Engineer: The target is an acylphosphatase from Microbacteriaceae, with this sequence: MHATPSDDTTHRRIRATVHGAVQGVGFRWATAEHATEIGASGWVRNQTDGTVLAEIEGSLEQVDDMIDFLHRGSQFARVDNIDIEELTPDGSAGFTIH

The starting design is an 84-residue minibinder: SKARLERYAFFLLLVAAVYEQKTGNPKYFEEALKLALKVFGSPEEMKKYFAKNAGDMKIYMKNLQVIPPEELKEIAKEFIKKLQ

This is the structural model for those sequences.
């Protein structure tokens, strides 16, 4: 189905804090599903303050795709705002829900 | 499109299966089967789709185990809406 491409020019890792009506509605599932589909790595979890926190690692294209996905919010969630921090890639594989 | 509906039916079956696993309640899985058979057209076509997507299915099933039943129910209801 997919193999993680290895020869992209750069790897990028971000931490995204997603604000909105984003918990309890399947948003973590939708995020993880999309990441798995495109081969991005990382994780996503609910925060006690009502936000969803994700760390996403991949090629420049994969991370850009994931950011675009998060802004759209899918049909599960209303996304109001996303705060993004750049992180140092750590070479993780797979995408999990916490 | 038919491809989109197949993807929704695939996800709905997985979500509903995990919901039944966690709660013992087959309600959503029974509905999911009816809708999926309409989308795929036959059990044979459904089996072909699942075989083609077996690797992704394992990943999705693992992630679904983390989601509490009340949220799984909401996910199932949304996919049911998309298939109707």
């Amino acid at each position: 189905m997919h193999a993680t491409p290895s020869d992209d020019t750069t790897h990028r890792r971000i931490r995204a804090t997603v604000h909105g009506a984003v918990q309890g509605v399947g948003f973590r599932w939708a995020t993880a599903e999309h990441a798995t589909e495109i081969g991005a790595s990382g994780w996503v979890r609910n925060q006690t303050d009502g936000t969803v926190l994700a760390e996403i690692e991949g090629s420049l294209e994969q991370v850009d795709d994931m950011i675009d996905f998060l802004h759209r919010g899918s049909q599960f969630a209303r996304v109001d705002n996303i705060d993004i921090e750049e992180l140092t890639p750590d070479g993780s594989a797979g995408f999990t829900i916490h | 499109s038919k491809a989109r509906l197949e993807r929704y039916a695939f996800f709905l079956l997985l979500v509903a299966a995990v919901y039944e696993q966690k709660t013992g309640n087959p309600k959503y899985f029974e509905e999911a089967l009816k809708l999926a058979l309409k989308v795929f057209g036959s059990p044979e076509e459904m089996k072909k789709y699942f075989a083609k997507n077996a690797g992704d299915m394992k990943i999705y099933m693992k992630n679904l185990q983390v989601i509490p039943p009340e949220e799984l129910k909401e996910i199932a209801k949304e996919f049911i809406k998309k298939l109707q």

Where do they meet?

Analyst: Every structure and binding effect described here is computed, not measured. The site includes a target helix carrying Arg28, Trp29, Glu33, Thr36 and Glu37, the preceding loop with Gly24 and Gly26, a strand from Phe95 to Ile97, and a loop with Gln75 and Phe76. The binder's first helix faces the target helix, its third spans that helix and the strand, and its fourth reaches both loops.

Engineer: The first round changes the binder's isoleucine 75 to leucine. What happens?

Analyst: It ranks about the same, so the starting design remains the template, the best design so far, on which each replacement is made. Both side chains rest against the target's Gly26 and Trp29 from the fourth helix, suggesting that either hydrophobic shape fits.

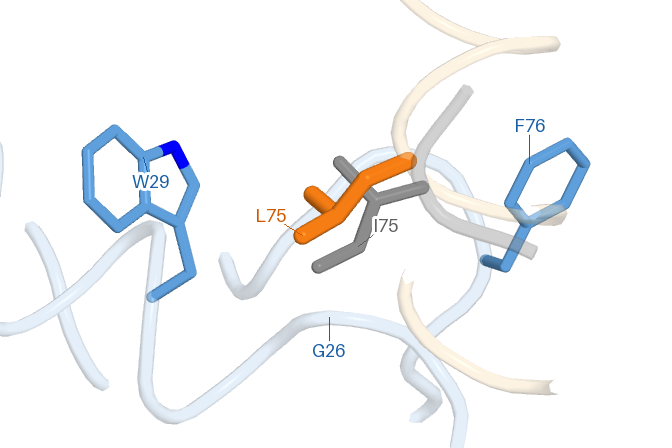
Isoleucine 75 to leucine, with the old side chain gray, the new one orange, and target residues Gly26, Trp29 and Phe76 blue. Only one of the repeated predictions is pictured each time, with dashes for its possible hydrogen bonds; a bond that most other predictions lack is treated as absent in the text.

Engineer: What about valine 66 to tyrosine, in the third helix?

Analyst: That ranks lower, and valine stays. Val66 lies against the target's Ile97 and His98. The large ring may be hard to accommodate there, but the variant has no reliable placement to confirm it.

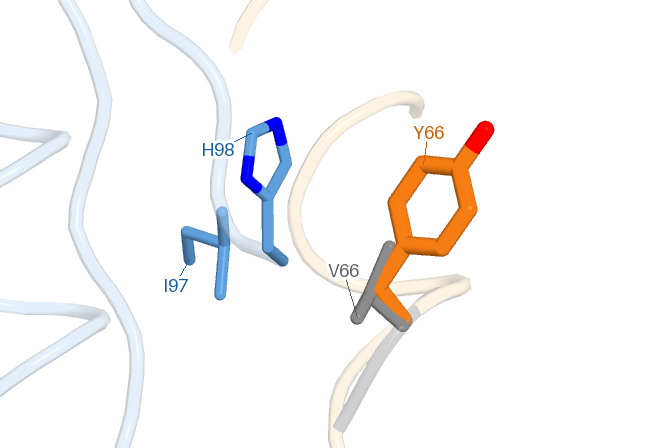
Valine 66 to tyrosine, overlaid on the template's pose beside target Ile97 and His98.

Engineer: And aspartate 56 to lysine, in the same helix?

Analyst: This design is far more likely to bind, by the model, and becomes the template. Asp56 only grazes the target's Thr36, whereas Lys56 forms a salt bridge with the target's Glu37. A long, positive side chain probably suits this acidic face better than a short, negative one.

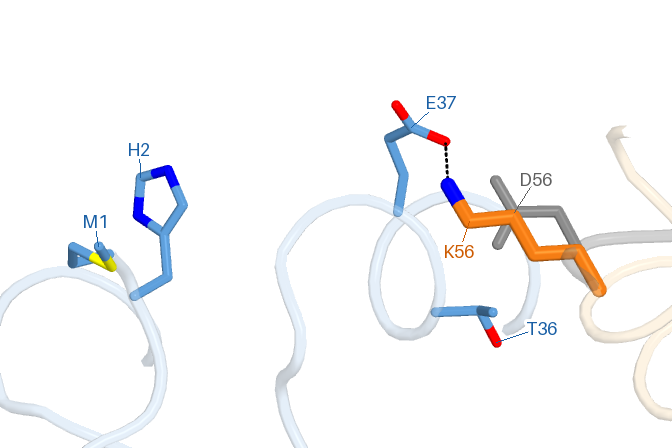
Aspartate 56 to lysine, with target residues including Thr36 and Glu37.

Engineer: How does glutamate 71 to aspartate fare, in the fourth helix?

Analyst: It ranks far lower and is dropped. Glu71 fits against the target's Gly24 and Gly26, hydrogen-bonds to the Gly26 backbone and forms a salt bridge with Arg28. With aspartate, the binder's position becomes uncertain. The charge is unchanged, so being one carbon shorter may leave it unable to reach those partners.

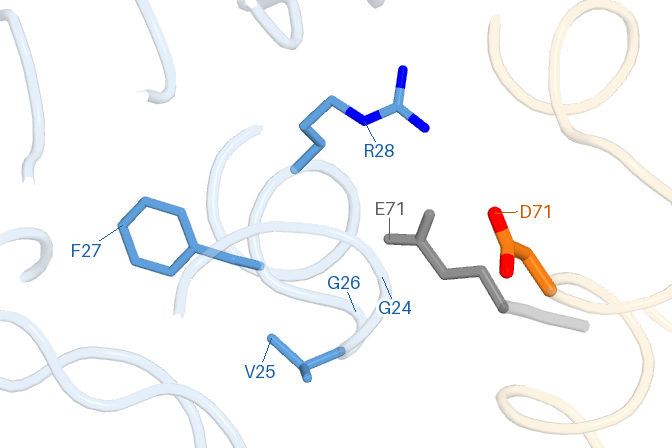
Glutamate 71 to aspartate beside target Gly24 through Arg28.

Engineer: Next is tyrosine 60 to aspartate, in the third helix.

Analyst: Binding is far less likely, by the model, so tyrosine remains. Its ring lies across the target's Trp29, Glu33 and Thr36, while the variant cannot be placed with confidence. Aspartate presumably gives up that broad surface and brings negative charge near Glu33.

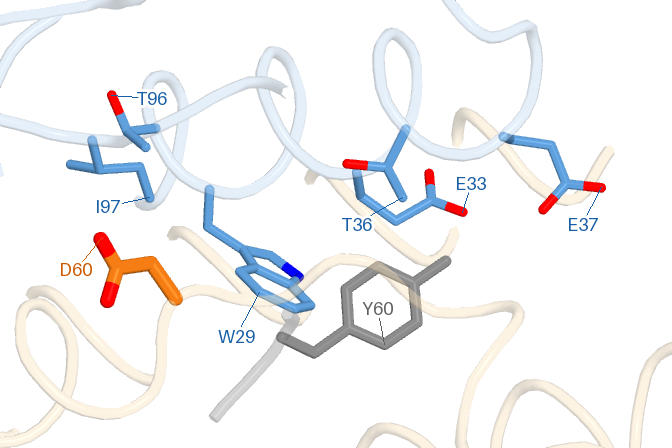
Tyrosine 60 to aspartate, superimposed on the template's pose near target Trp29, Glu33 and Thr36.

Engineer: And tyrosine 60 to phenylalanine?

Analyst: It ranks lower, leaving the template as it is. Phenylalanine still meets the target's Glu33 and Thr36 but loses Trp29. The ring seems to do part of the job, and the hydroxyl may extend or position it, although no hydrogen bond to the target is predicted for it.

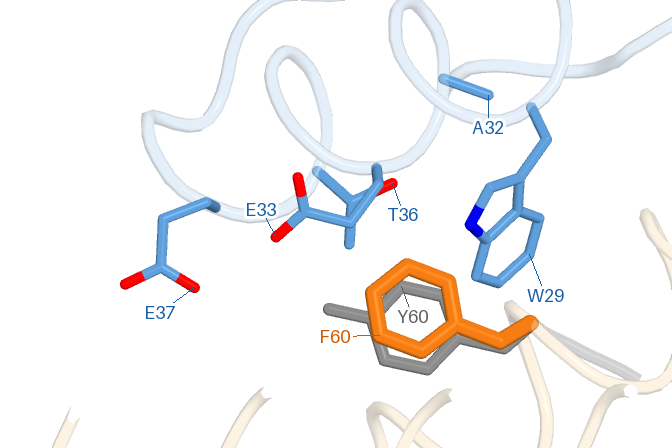
Tyrosine 60 to phenylalanine, with target Trp29, Ala32, Glu33, Thr36 and Glu37.

Engineer: What does glutamate 71 to leucine do?

Analyst: The design falls far down the ranking, and glutamate is retained. No dependable arrangement emerges. Leucine offers hydrophobic bulk, but it can neither pair with the target's Arg28 nor accept a hydrogen bond from the Gly26 backbone, which plausibly explains the loss.

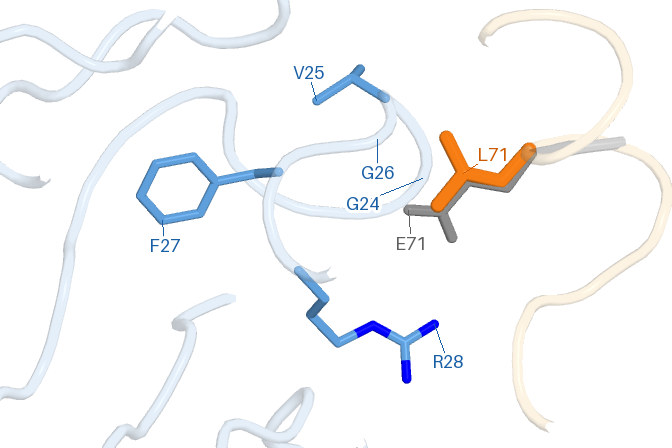
Glutamate 71 to leucine, laid over the template's pose at target Gly24 through Arg28.

Engineer: This round takes leucine 64 to isoleucine, in the third helix.

Analyst: By the model, it is less likely to bind, so leucine stays. Leu64 sits against the target's Trp29, which isoleucine hardly reaches. The binder's Ile67 picks up contact with that ring, apparently without compensating. Branching closer to the backbone may put the bulk in a less useful place.

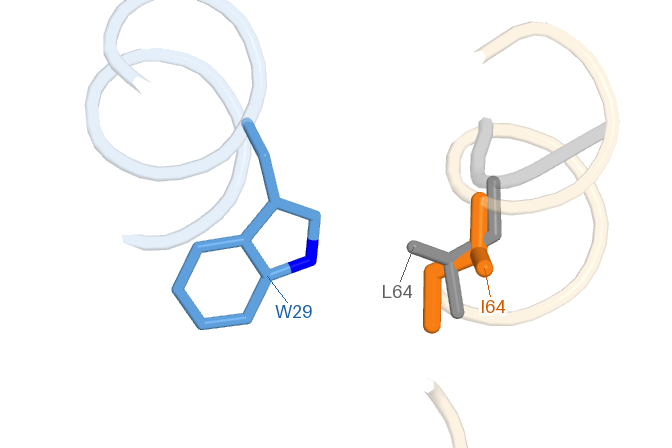
Leucine 64 to isoleucine next to target Trp29.

Engineer: What about glutamate 74 to arginine, in the fourth helix?

Analyst: It ranks far lower and is set aside. Glu74 only brushes the target's Gly24, and the variant's placement is unresolved, so the contacts do not explain the drop. Reversing a charge in the general neighborhood of the target's Arg28 is one possible cause.

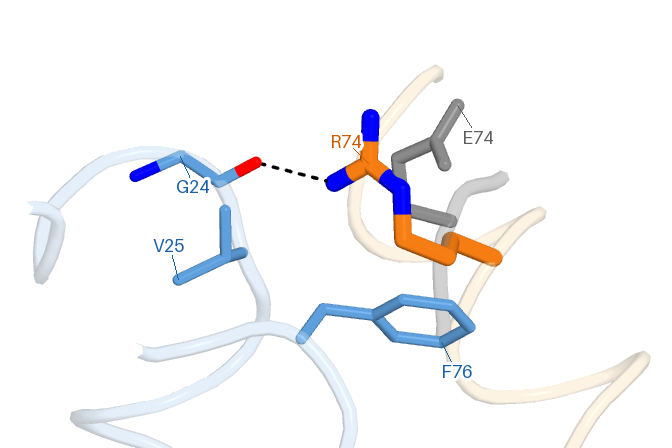
Glutamate 74 to arginine, with target Gly24, Val25 and Phe76.

Engineer: And isoleucine 75 to threonine?

Analyst: That is far less likely to bind, by the model, and isoleucine remains. In this template, Ile75 nestles among the target's Gly26, Trp29 and Phe76. Threonine yields no trustworthy complex. Since leucine is tolerated here, threonine is probably too small or too polar for these aromatic neighbors.

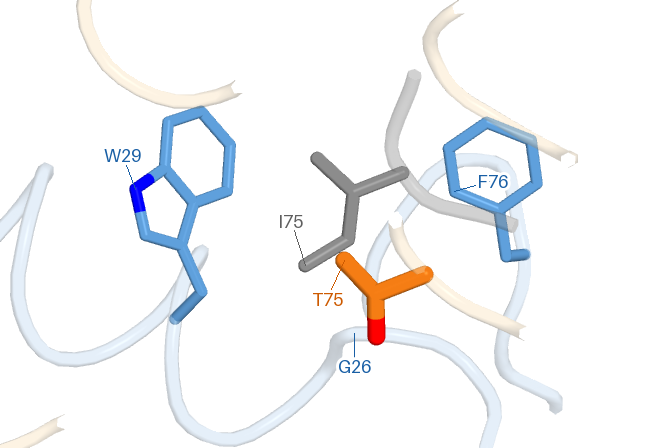
Isoleucine 75 to threonine beside target Gly26, Trp29 and Phe76.

Engineer: How about asparagine 63 to leucine, in the third helix?

Analyst: It ranks far below the template, which keeps asparagine. Asn63 hydrogen-bonds to the target backbone at Phe95 and Ile97 and lies against Thr96 and Ile97. An amide can both donate and accept hydrogen bonds, which suits an exposed strand edge. Leucine's side chain does neither, perhaps the reason the model cannot settle on a position for this variant.

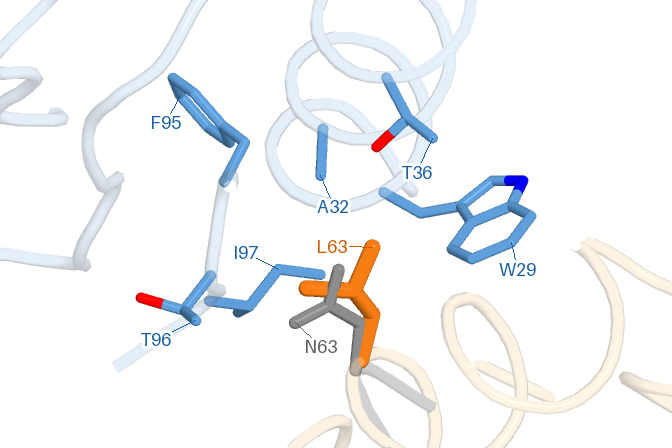
Asparagine 63 to leucine, overlaid on the template's pose near target Phe95, Thr96 and Ile97.

Engineer: Next is phenylalanine 79 to tyrosine, in the fourth helix.

Analyst: It ranks far higher and becomes the template, with Lys56 carried along. Phe79 scarcely meets the target's Trp29, but Tyr79 hydrogen-bonds to it. The added hydroxyl likely helps by giving the indole NH a partner. Elsewhere, the binder's Lys56 gains contact with target Thr36 and its Ile67 with Trp29, while its Tyr60 loses contact with target Glu33.

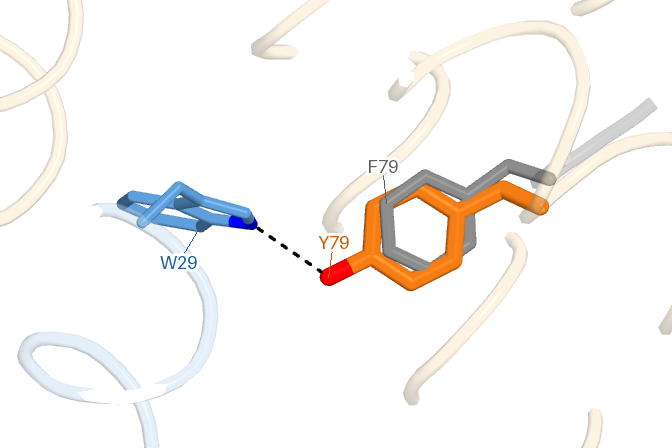
Phenylalanine 79 to tyrosine next to target Trp29.

Engineer: What happens with glutamate 71 to asparagine?

Analyst: The model makes binding far less likely, so the template stands. The variant's geometry is uncertain. Asparagine can hydrogen-bond, but it lacks glutamate's charge for the target's Arg28 and may fall short of the Gly26 backbone.

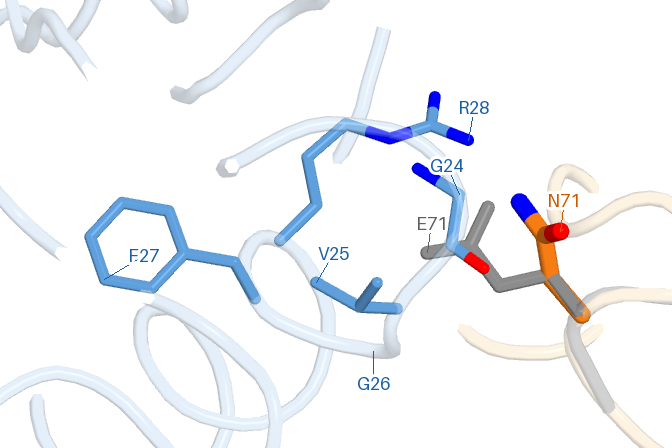
Glutamate 71 to asparagine, superimposed on the template's pose at target Gly24 through Arg28.

Engineer: And leucine 64 to phenylalanine?

Analyst: This replacement ranks far lower and is not kept. Phe64 still contacts the target's Trp29, and the binder's Tyr79 now leans on that ring too. However, the binder's Tyr60, Asn63 and Ile67 lose their packing against target Thr36, Thr96 and Trp29, respectively. The larger side chain seems to fit at its neighbors' expense.

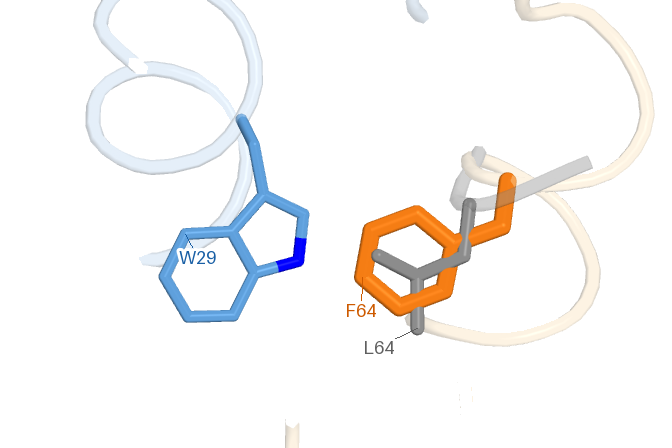
Leucine 64 to phenylalanine beside target Trp29.

Engineer: How does tyrosine 79 to methionine compare?

Analyst: It is far less likely to bind, by the model, and Tyr79 stays. No convincing complex is predicted. Methionine lacks both the rigid ring and the hydroxyl, so the result fits the idea that the hydrogen bond to the target's Trp29 matters.

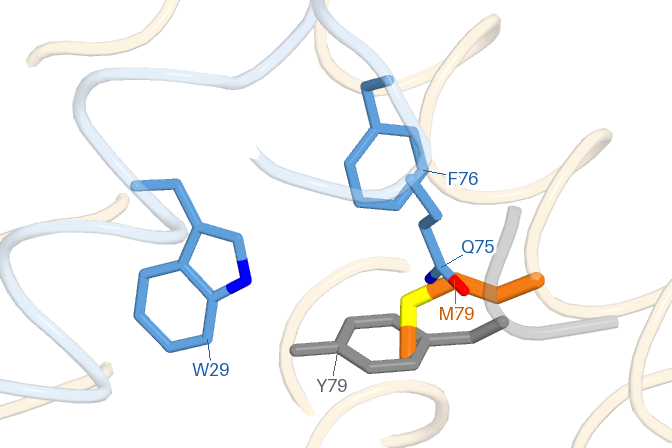
Tyrosine 79 to methionine, with target Trp29, Gln75 and Phe76.

Engineer: What about glutamate 71 to glutamine?

Analyst: It ranks far lower, so glutamate is kept. The binder cannot be reliably positioned, even though glutamine has about the same reach. That points to the charge pairing with the target's Arg28. Together with aspartate, leucine and asparagine, it suggests that this position needs both length and negative charge.

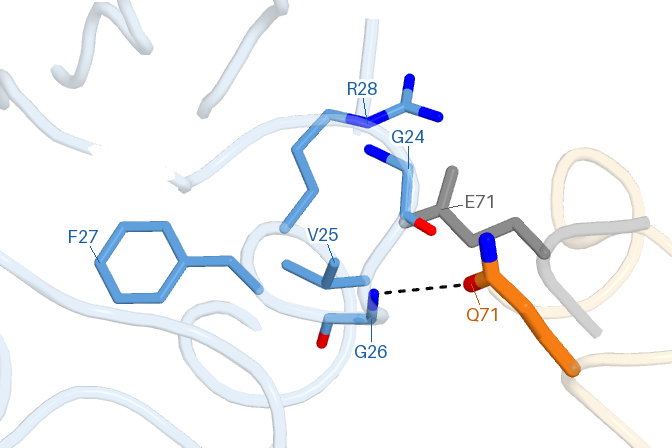
Glutamate 71 to glutamine beside target Gly24 through Arg28.

Engineer: And valine 66 to lysine?

Analyst: The ranking is essentially unchanged, and the template keeps valine. Lysine preserves the contact with the target's Ile97 and adds a hydrogen bond to its backbone, while the binder's Lys56 gains one to the backbone of target Glu37. The cost of ordering flexible side chains and displacing water may offset those bonds.

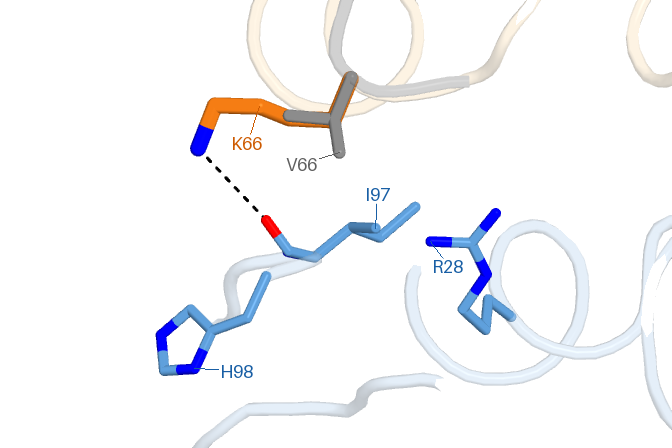
Valine 66 to lysine, with target Arg28, Ile97 and His98.

Engineer: Which design is best overall?

Analyst: The one combining aspartate 56 to lysine with phenylalanine 79 to tyrosine. It ranks far higher than the start, and its interface is confidently predicted. Its sequence is: SKARLERYAFFLLLVAAVYEQKTGNPKYFEEALKLALKVFGSPEEMKKYFAKNAGKMKIYMKNLQVIPPEELKEIAKEYIKKLQ

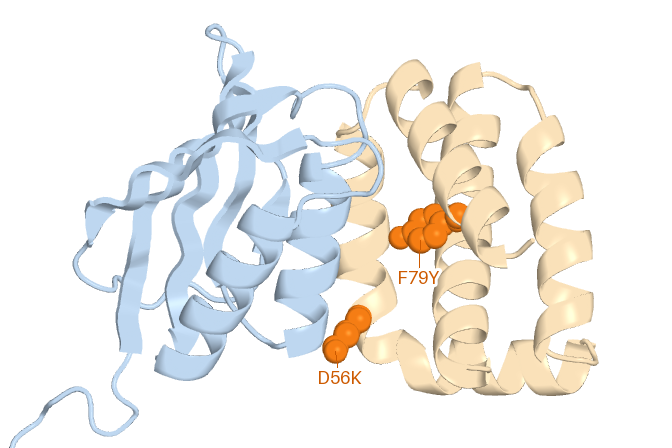
The whole final complex, with the target pale blue, the binder pale orange, and the binder's changed side chains, Lys56 and Tyr79, as orange spheres.

Engineer: What does this target want from a binder?

Analyst: The predictions favor surrounding the target's Trp29 with closely fitted side chains: tyrosine at binder position 60, leucine at 64, isoleucine or leucine at 75, and a hydrogen-bonding tyrosine at 79. They also favor polar anchors on either side, with Asn63 against the target's strand backbone and Glu71 against its glycine loop and Arg28.

Near the acidic face of the target helix, lysine is preferred over aspartate at 56, although the final model shows it against Thr36, without the Glu37 salt bridge. The binder's Arg7, Phe11, Ile67 and Glu78 also line the interface, but no round tests them. Position 66 accepts valine or lysine.

The predictions disfavor aromatic bulk at 64 or 66, isoleucine at 64, threonine at 75 and arginine at 74. They also argue against giving up the tyrosine hydroxyl at 60 or 79, the amide at 63, or either the length or the charge of Glu71.